Student: The target is a TFIIEalpha/SarR/Rpc3 HTH domain-containing protein, possibly just one domain of it, and a nanobody is modelled against a site of helices and adjoining loops.

Target sequence: MKKLFVKALINVFGMDKEDAVAVARTVENVFDGKEEVEDMSIDKHVRSLFYELHRERLLKLRREEYKKKGKYIRKYYWSFNYEAIREEAYREHKEDEYRIYHRLPESAWLVHSYTT

Starting nanobody: EVQLLESGGGEVQPGGSLRLSCAASGFFVVFRIMSWYRQAPGKQREWVSTISLAGRTKYAESVKGRFTISRDNAKNTLYLQMSSLRAEDTAVYYCAAPRRLRTRGRYYSESFYDYWGQGTLVTVKP

Here is the predicted structure of the unmutated complex.
């Protein structure tokens, strides 16, 4: 599933592999092997990513409503959309929509881990 | 609403250093490919540097070894550290981001980016 999720990210967003792996790791760490994660438990930076993934159907958002002491309580739970992830992972992509990095100065890439 | 706000420009002698900042709002810099551009008077805007989601960096040949792009995810801010400045580095400097998460494609092309700051002027005296 992680390999399919990475491939779906590449295909849907036009990410290179290293960036798609970084996004996939972020998402997988939040789920931590669970099927669902409550929206309010997620860091705000990662929640913004989750909404982007939801917009592209790669994540699902489920709502629960119930009454407690006369008030409506709403909770939201995130999960993987395995069907959409599989569909996007196997979708054919035309090269013209995603430029081949080998024609760019890819040799000039530098890893810069000191951003904080 | 998405906003990018550059700061840190000013006058500097040849060989000097400046650090430019780009404060972002409406999105988080950690989940966007981000770039710096510059535009000298009477010239077309040109690509300077890009940082990817994974933190990889790329530079135009004219600035390689002198400029460093970085970001501070906690402050939601992109930086351009400039050193060994030359008269030809005089320009208005812009930061730019795409609306989407994409990082593949012509990141050195202006059409890759949807959001642009107002710019900050860097002047390197002759």
């Amino acid at each position: 599933m992680k390999k399919l999720f990475v491939k779906a990210l590449i295909n849907v967003f036009g990410m290179d592999k290293e960036d798609a792996v970084a996004v996939a790791r972020t998402v997988e760490n939040v789920f931590d092997g669970k099927e669902e994660v409550e929206d309010m438990s997620i860091d705000k930076h990662v929640r913004s990513l989750f909404y982007e993934l939801h917009r592209e159907r790669l994540l699902k958002l489920r709502r629960e409503e119930y009454k407690k002491k006369g008030k409506y309580i709403r909770k939201y739970y995130w999960s993987f959309n395995y069907e959409a992830i599989r569909e996007e992972a196997y979708r054919e992509h035309k090269e013209d929509e995603y430029r081949i990095y080998h024609r760019l100065p890819e040799s000039a890439w530098l890893v810069h881990s000191y951003t904080t | 609403e998405v906003q990018l706000l550059e700061s840190g420009g000013g006058e500097v002698q040849p060989g000097g250093s400046l650090r430019l900042s780009c404060a972002a709002s409406g999105f988080f810099v950690v989940f966007r490919i981000m770039s710096w551009y510059r535009q000298a008077p009477g010239k077309q805007r040109e690509w300077v540097s890009t940082i990817s989601l994974a933190g990889r960096t790329k530079y135009a040949e004219s600035v390689k070894g002198r400029f460093t792009i970085s970001r501070d995810n906690a402050k939601n801010t992109l930086y351009l550290q400039m050193s060994s400045l030359r008269a030809e580095d005089t320009a208005v400097y812009y930061c730019a981001a795409p609306r989407r998460l994409r990082t593949r494609g012509r990141y050195y092309s202006e059409s890759f980016y949807d959001y642009w700051g107002q710019g900050t002027l860097v002047t390197v005296k002759p």

How do they meet?

Tutor: All structures and outcomes here are predictions, with no measurements behind them. In the binder's CDR1, F28 and F31 lie against the target helix around H45, and R32 forms a salt bridge with target E52. CDR2 faces the target's acidic D16, E18 and D19. In CDR3, L101 rests on target F13, M15 and L49, while T103 and R104 hydrogen-bond to the loop around target G14.

Student: What does F31M+R104W do in round 1?

Tutor: Predicted binding is weaker, so the starting design remains the current lead. Binder F31 covered target T26, H45, V46 and L49, whereas methionine meets only V23. Binder W104 merely grazes target N11 and V12, without arginine's hydrogen bonds to G14 and M15. The pose moves, and either loss could be responsible.

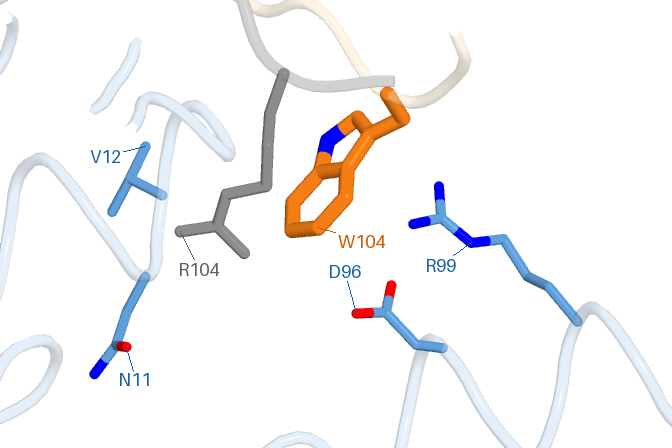
R104W near target N11, V12, D96 and R99, with the old binder overlaid on the new pose, the old side chain gray, the new one orange and target residues blue. Here and below, any dashes link polar atoms that lie close in one sampled model; the text goes by what most predictions agree on, which may be fewer bonds.

Student: Round 2 tries V30E, in CDR1.

Tutor: The predicted effect is positive, making this the current lead. Valine had no stable contact, and glutamate only brushes target T26 and H45. The binder resettles, though: its L101 gains a backbone hydrogen bond to target E52, and T103 and R104 rearrange their bonds to the target loop. The benefit may be indirect.

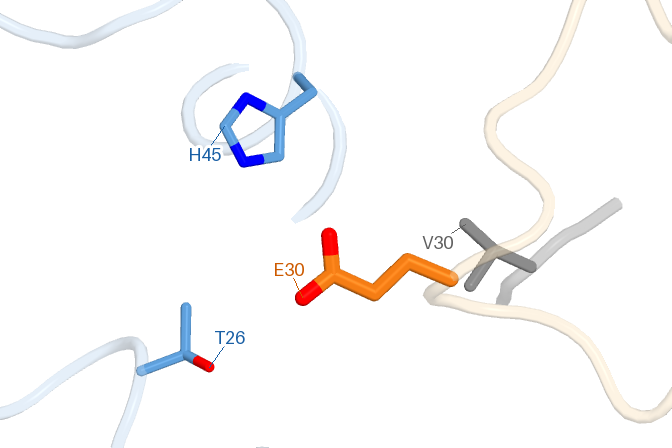
V30E beside target T26 and H45.

Student: And A54N+G105W in round 3?

Tutor: The pair is predicted to be deleterious. In CDR2, N54 keeps alanine's contacts with target E18 and D19. In CDR3, W105 gives up glycine's backbone hydrogen bond to target H102 for glancing contact with E95 and R99. Binder L101 and T103 also lose hydrogen bonds, so the bulk may disturb CDR3, although neither replacement is tested alone.

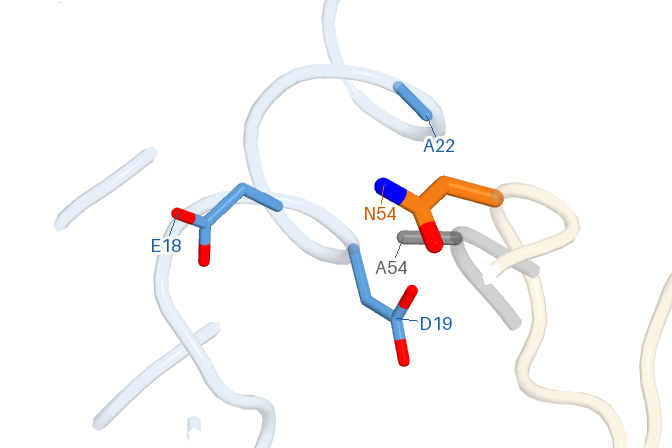
A54N with target E18, D19 and A22.

Student: Round 4 adds a hydroxyl with F28Y.

Tutor: It is predicted to be neutral and is not kept. The ring still lies on target H45 and S48, though it leaves K44 as the pose adjusts. Either aromatic side chain seems to suit this helix surface.

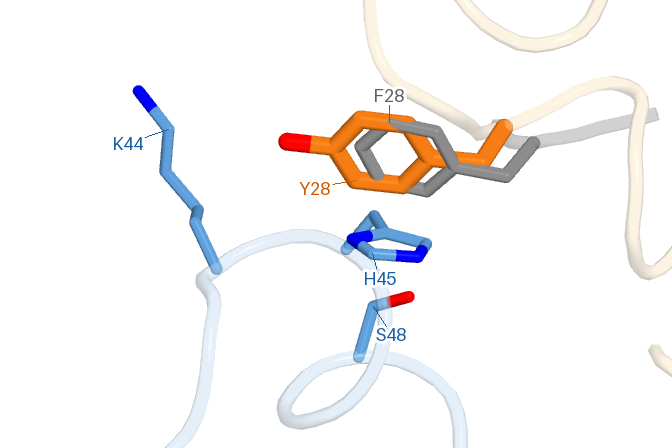
F28Y with target K44, H45 and S48.

Student: What about R32K in round 5?

Tutor: Predicted binding is much weaker. Arginine's salt bridge with target E52 dwindles to a faint touch, binder F28 leaves target S48, and CDR3 loses hydrogen bonds to the target's V12 and F13 backbone. Lysine keeps the charge, so arginine's reach and broad hydrogen-bonding group may help set the pose.

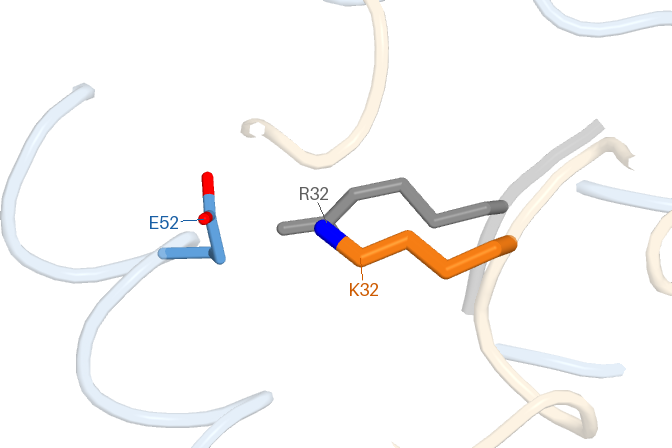
R32K opposite target E52.

Student: Round 6 combines R100L+L101N+R106F in CDR3.

Tutor: The predicted effect is strongly negative. Previously, binder R100 lay against target R55, L101 against target F13, M15, L49 and E52, and R106 against target Y101. The variant cannot be placed reliably, so its contacts are unknown. Putting polar asparagine into a largely hydrophobic patch is one plausible cause.

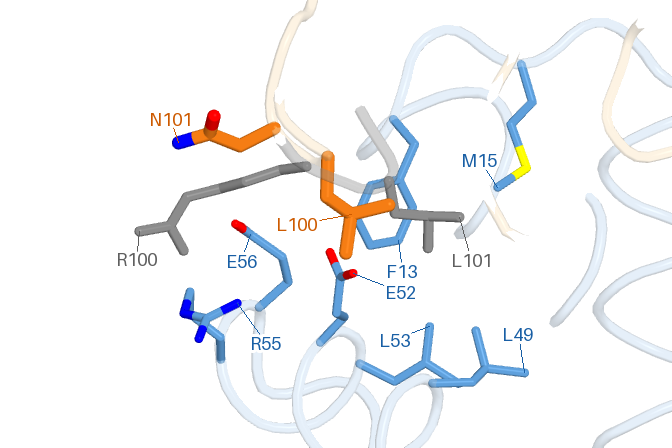
L101N and R100L overlaid on the earlier pose, near target F13, M15, L49, E52 and R55.

Student: How does L101R alone fare in round 7?

Tutor: It is predicted to be very harmful, again leaving no trustworthy pose. This time position 101 is isolated. Leucine probably fits the nonpolar surface of target F13, M15 and L49 in a way that a long, charged side chain cannot.

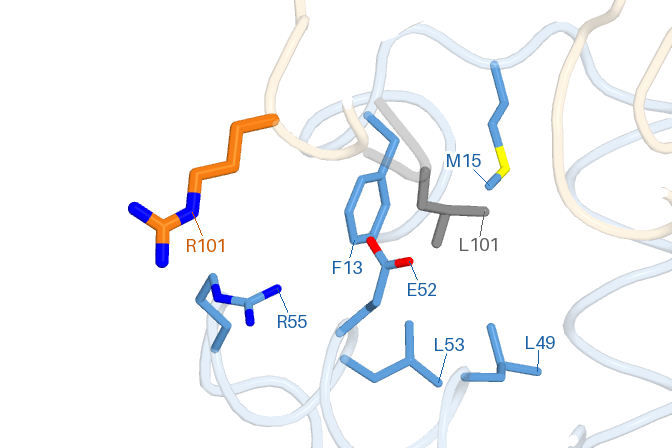
L101R overlaid on the earlier pose, among target F13, M15, L49 and E52.

Student: Round 8 changes its neighbours, with R102W+T103Q.

Tutor: That design is inferior by the score. Binder R102 hardly reached target F13, while tryptophan spreads over F13, G14, M15 and D19 and hydrogen-bonds to G14. But binder Q103 has no lasting contact, where threonine bonded to the target backbone from F13 to M15. The added packing may not repay those bonds.

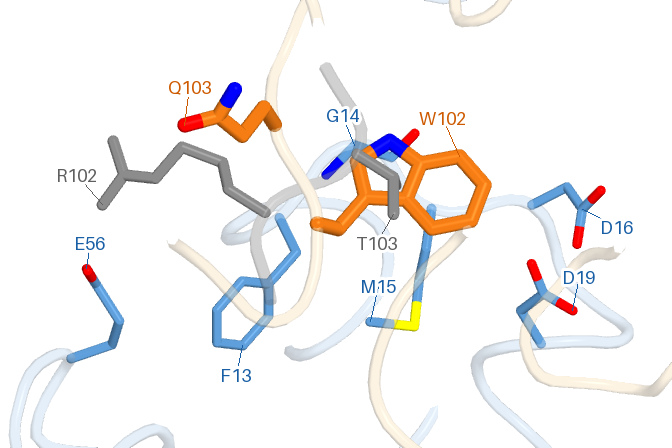
R102W+T103Q with target F13, G14, M15 and D19.

Student: What comes of I33L+R104F in round 9?

Tutor: Predicted binding is about the same, and the current lead stands. In CDR1, L33 drops a marginal contact with target D19. Binder F104 exchanges arginine's hydrogen bonds for packing against target V12, F13 and G14, and binder E30 settles onto target H45. Gains and losses may cancel.

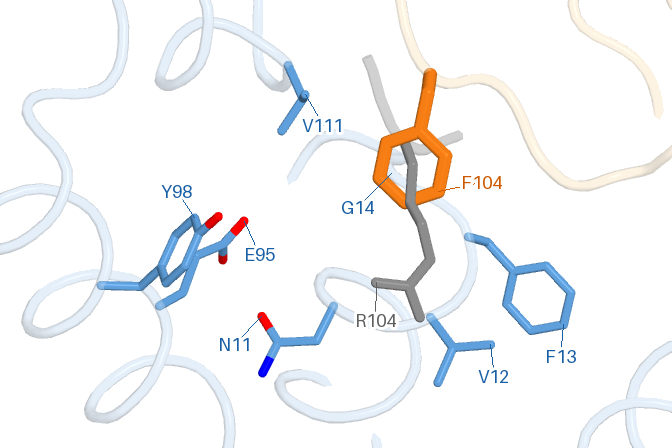
R104F near target N11, V12, F13 and G14.

Student: Round 10 introduces F28D+L53K.

Tutor: The pair is predicted to be strongly deleterious, and no dependable pose emerges. Aspartate removes the binder ring that covered target K44, H45 and S48. In CDR2, L53 lay against target D19 and bonded to it through the backbone. Lysine might seem suited to that acid, but both replacements put charge where nonpolar side chains packed, and either could be at fault.

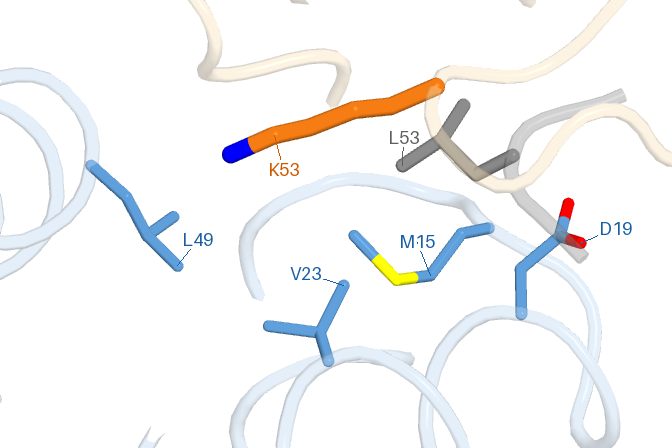
L53K with target M15, D19, V23 and L49.

Student: And F28Y+S52H+E110P in round 11?

Tutor: Together they are predicted to be beneficial, and all enter the current lead. Binder Y28 lies on target H45 and S48, as when it was neutral alone. H52 in CDR2 retains serine's hydrogen bond to target D19, and position 110 in CDR3 has no stable contact before or after. The contacts do not explain the gain.

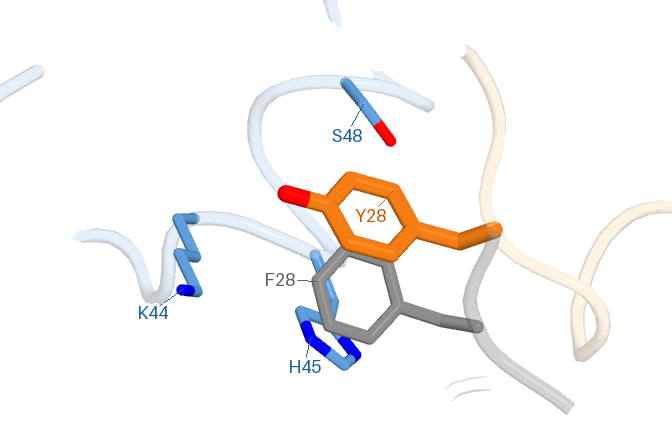
F28Y beside target K44, H45 and S48.

Student: Round 12 brings R104S+Y113W, both in CDR3.

Tutor: Predicted binding is stronger, so both carry forward. Binder S104 loses arginine's bonds to target I10 and M15, but keeps the backbone pairing with G14, bonds further to G14 and rests against D16. Binder F31, H52 and L53 gain packing on target V46, D19 and V23, respectively. A small residue may let the interface close up, though W113, which like tyrosine makes no persistent contact, could contribute indirectly.

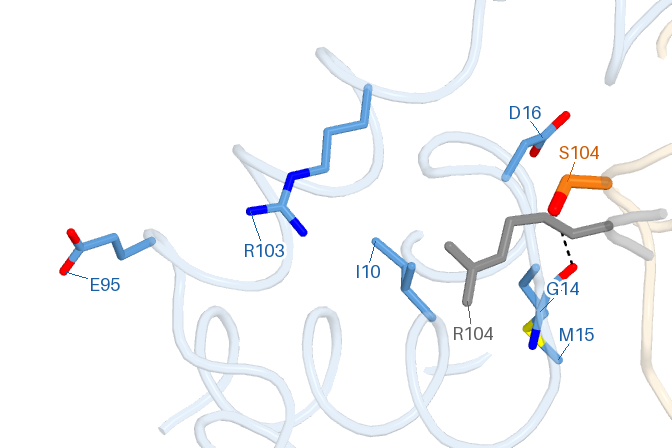
R104S with target I10, G14, M15 and D16.

Student: What does Y28I do in round 13?

Tutor: It is far inferior by the score. Isoleucine still meets target H45 but not S48. As the binder moves, its E30, L53 and A54 lose packing on target H45, V23 and D19, respectively. A flat ring seems to seat the binder in a way this branched side chain does not.

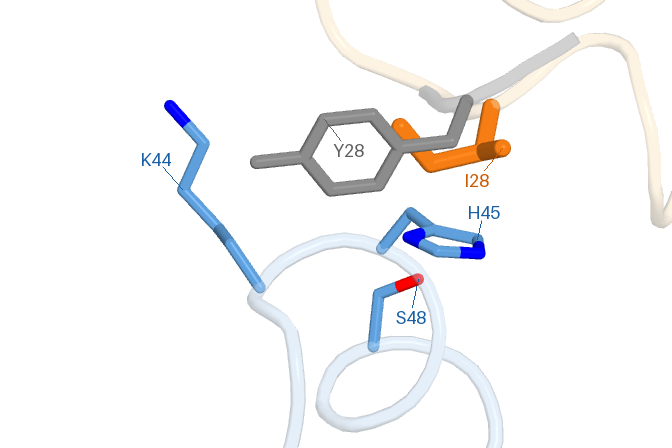
Y28I with target K44, H45 and S48.

Student: Round 14 tests H52S+R106N.

Tutor: The predicted effect is negative. Binder H52 hydrogen-bonded to target D16 and D19 and pressed against D19, while serine keeps only the D19 bond. Binder N106 loses a faint contact with target Y114, and binder T103 loses its backbone pairing with target G14. Position 52 looks the likelier cause, though it is not isolated.

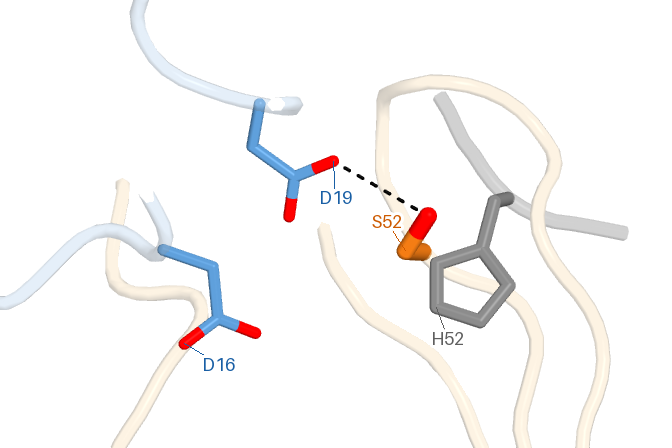
H52S facing target D16 and D19.

Student: And H52N in round 15?

Tutor: It is predicted to be harmless but no improvement, so histidine stays. Asparagine hydrogen-bonds to target E18 and D19 instead of D16 and D19, and still lies against D19, while contacts elsewhere reshuffle. A polar side chain large enough to both bond and pack may suffice.

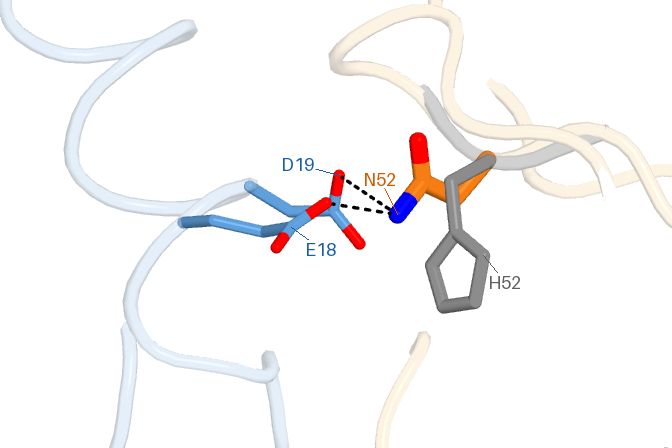
H52N near target E18 and D19, with the old binder overlaid on the new pose.

Student: Round 16 makes R106S+Y108T in CDR3.

Tutor: The predicted effect is neutral, and neither is kept. Only binder R106's light touch on target Y114 disappears, and position 108 has no regular partner either way. This tolerance fits the idea that round 14 suffered mainly from H52S.

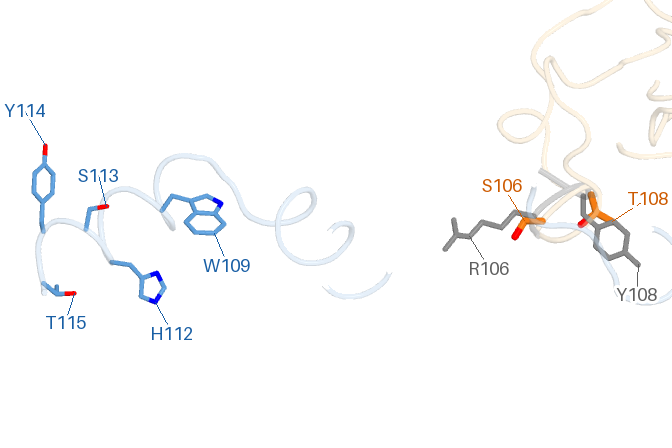
R106S+Y108T with target W109, H112, S113, Y114 and T115.

Student: What about R32K+R100Y in round 17?

Tutor: Predicted binding is much weaker. Binder K32 retains the salt bridge with target E52 this time, but binder Y100 trades arginine's salt bridge with target E56 for packing on R55. Binder E30 also stops packing against target H45. Since R32K alone was very harmful in the earlier prediction, the share due to R100Y is uncertain.

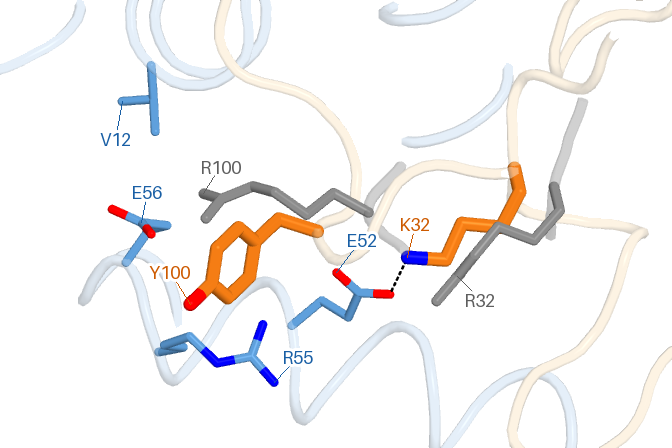
R32K+R100Y with target E52, R55 and E56.

Student: Which design comes out best overall?

Tutor: The round 12 design, which is far superior to the start by the score and has a confidently predicted interface. It carries F28Y+V30E+S52H+R104S+E110P+Y113W.

Its sequence: EVQLLESGGGEVQPGGSLRLSCAASGFYVEFRIMSWYRQAPGKQREWVSTIHLAGRTKYAESVKGRFTISRDNAKNTLYLQMSSLRAEDTAVYYCAAPRRLRTSGRYYSPSFWDYWGQGTLVTVKP

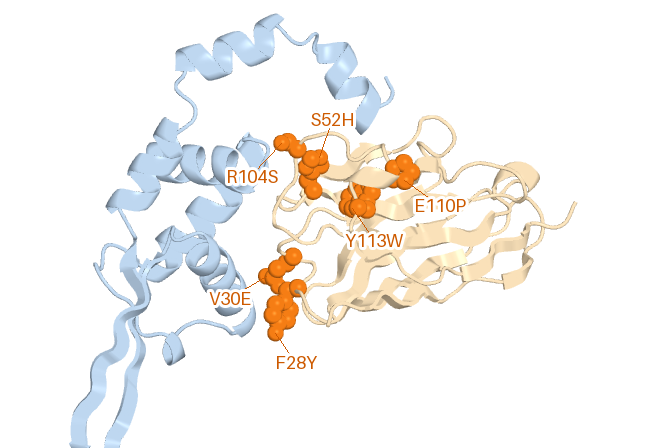
The whole final complex, with the target pale blue, the binder pale orange and side chains that differ from the start as orange spheres.

Student: So what does this target want from a binder?

Tutor: The predictions most clearly favor an aromatic ring at binder position 28 against target H45 and S48, arginine at 32 for target E52, and leucine at 101 on target F13, M15 and L49. Glutamate at 30, beside target H45, is favored over valine.

They also favor histidine or asparagine at binder position 52, facing the acidic patch around target D19, where binder L53 and A54 pack and R56 forms salt bridges. Support for binder F31 on the helices, R100 opposite target E56, and small, hydrogen-bonding T103 and S104 along the target's G14 loop is less direct, since it comes from combined replacements.

On the binder, the predictions argue against isoleucine at 28, lysine at 32 and arginine at 101. More tentatively, they disfavor charge at 28 or 53, and bulky CDR3 replacements that cost hydrogen bonds to the target's backbone.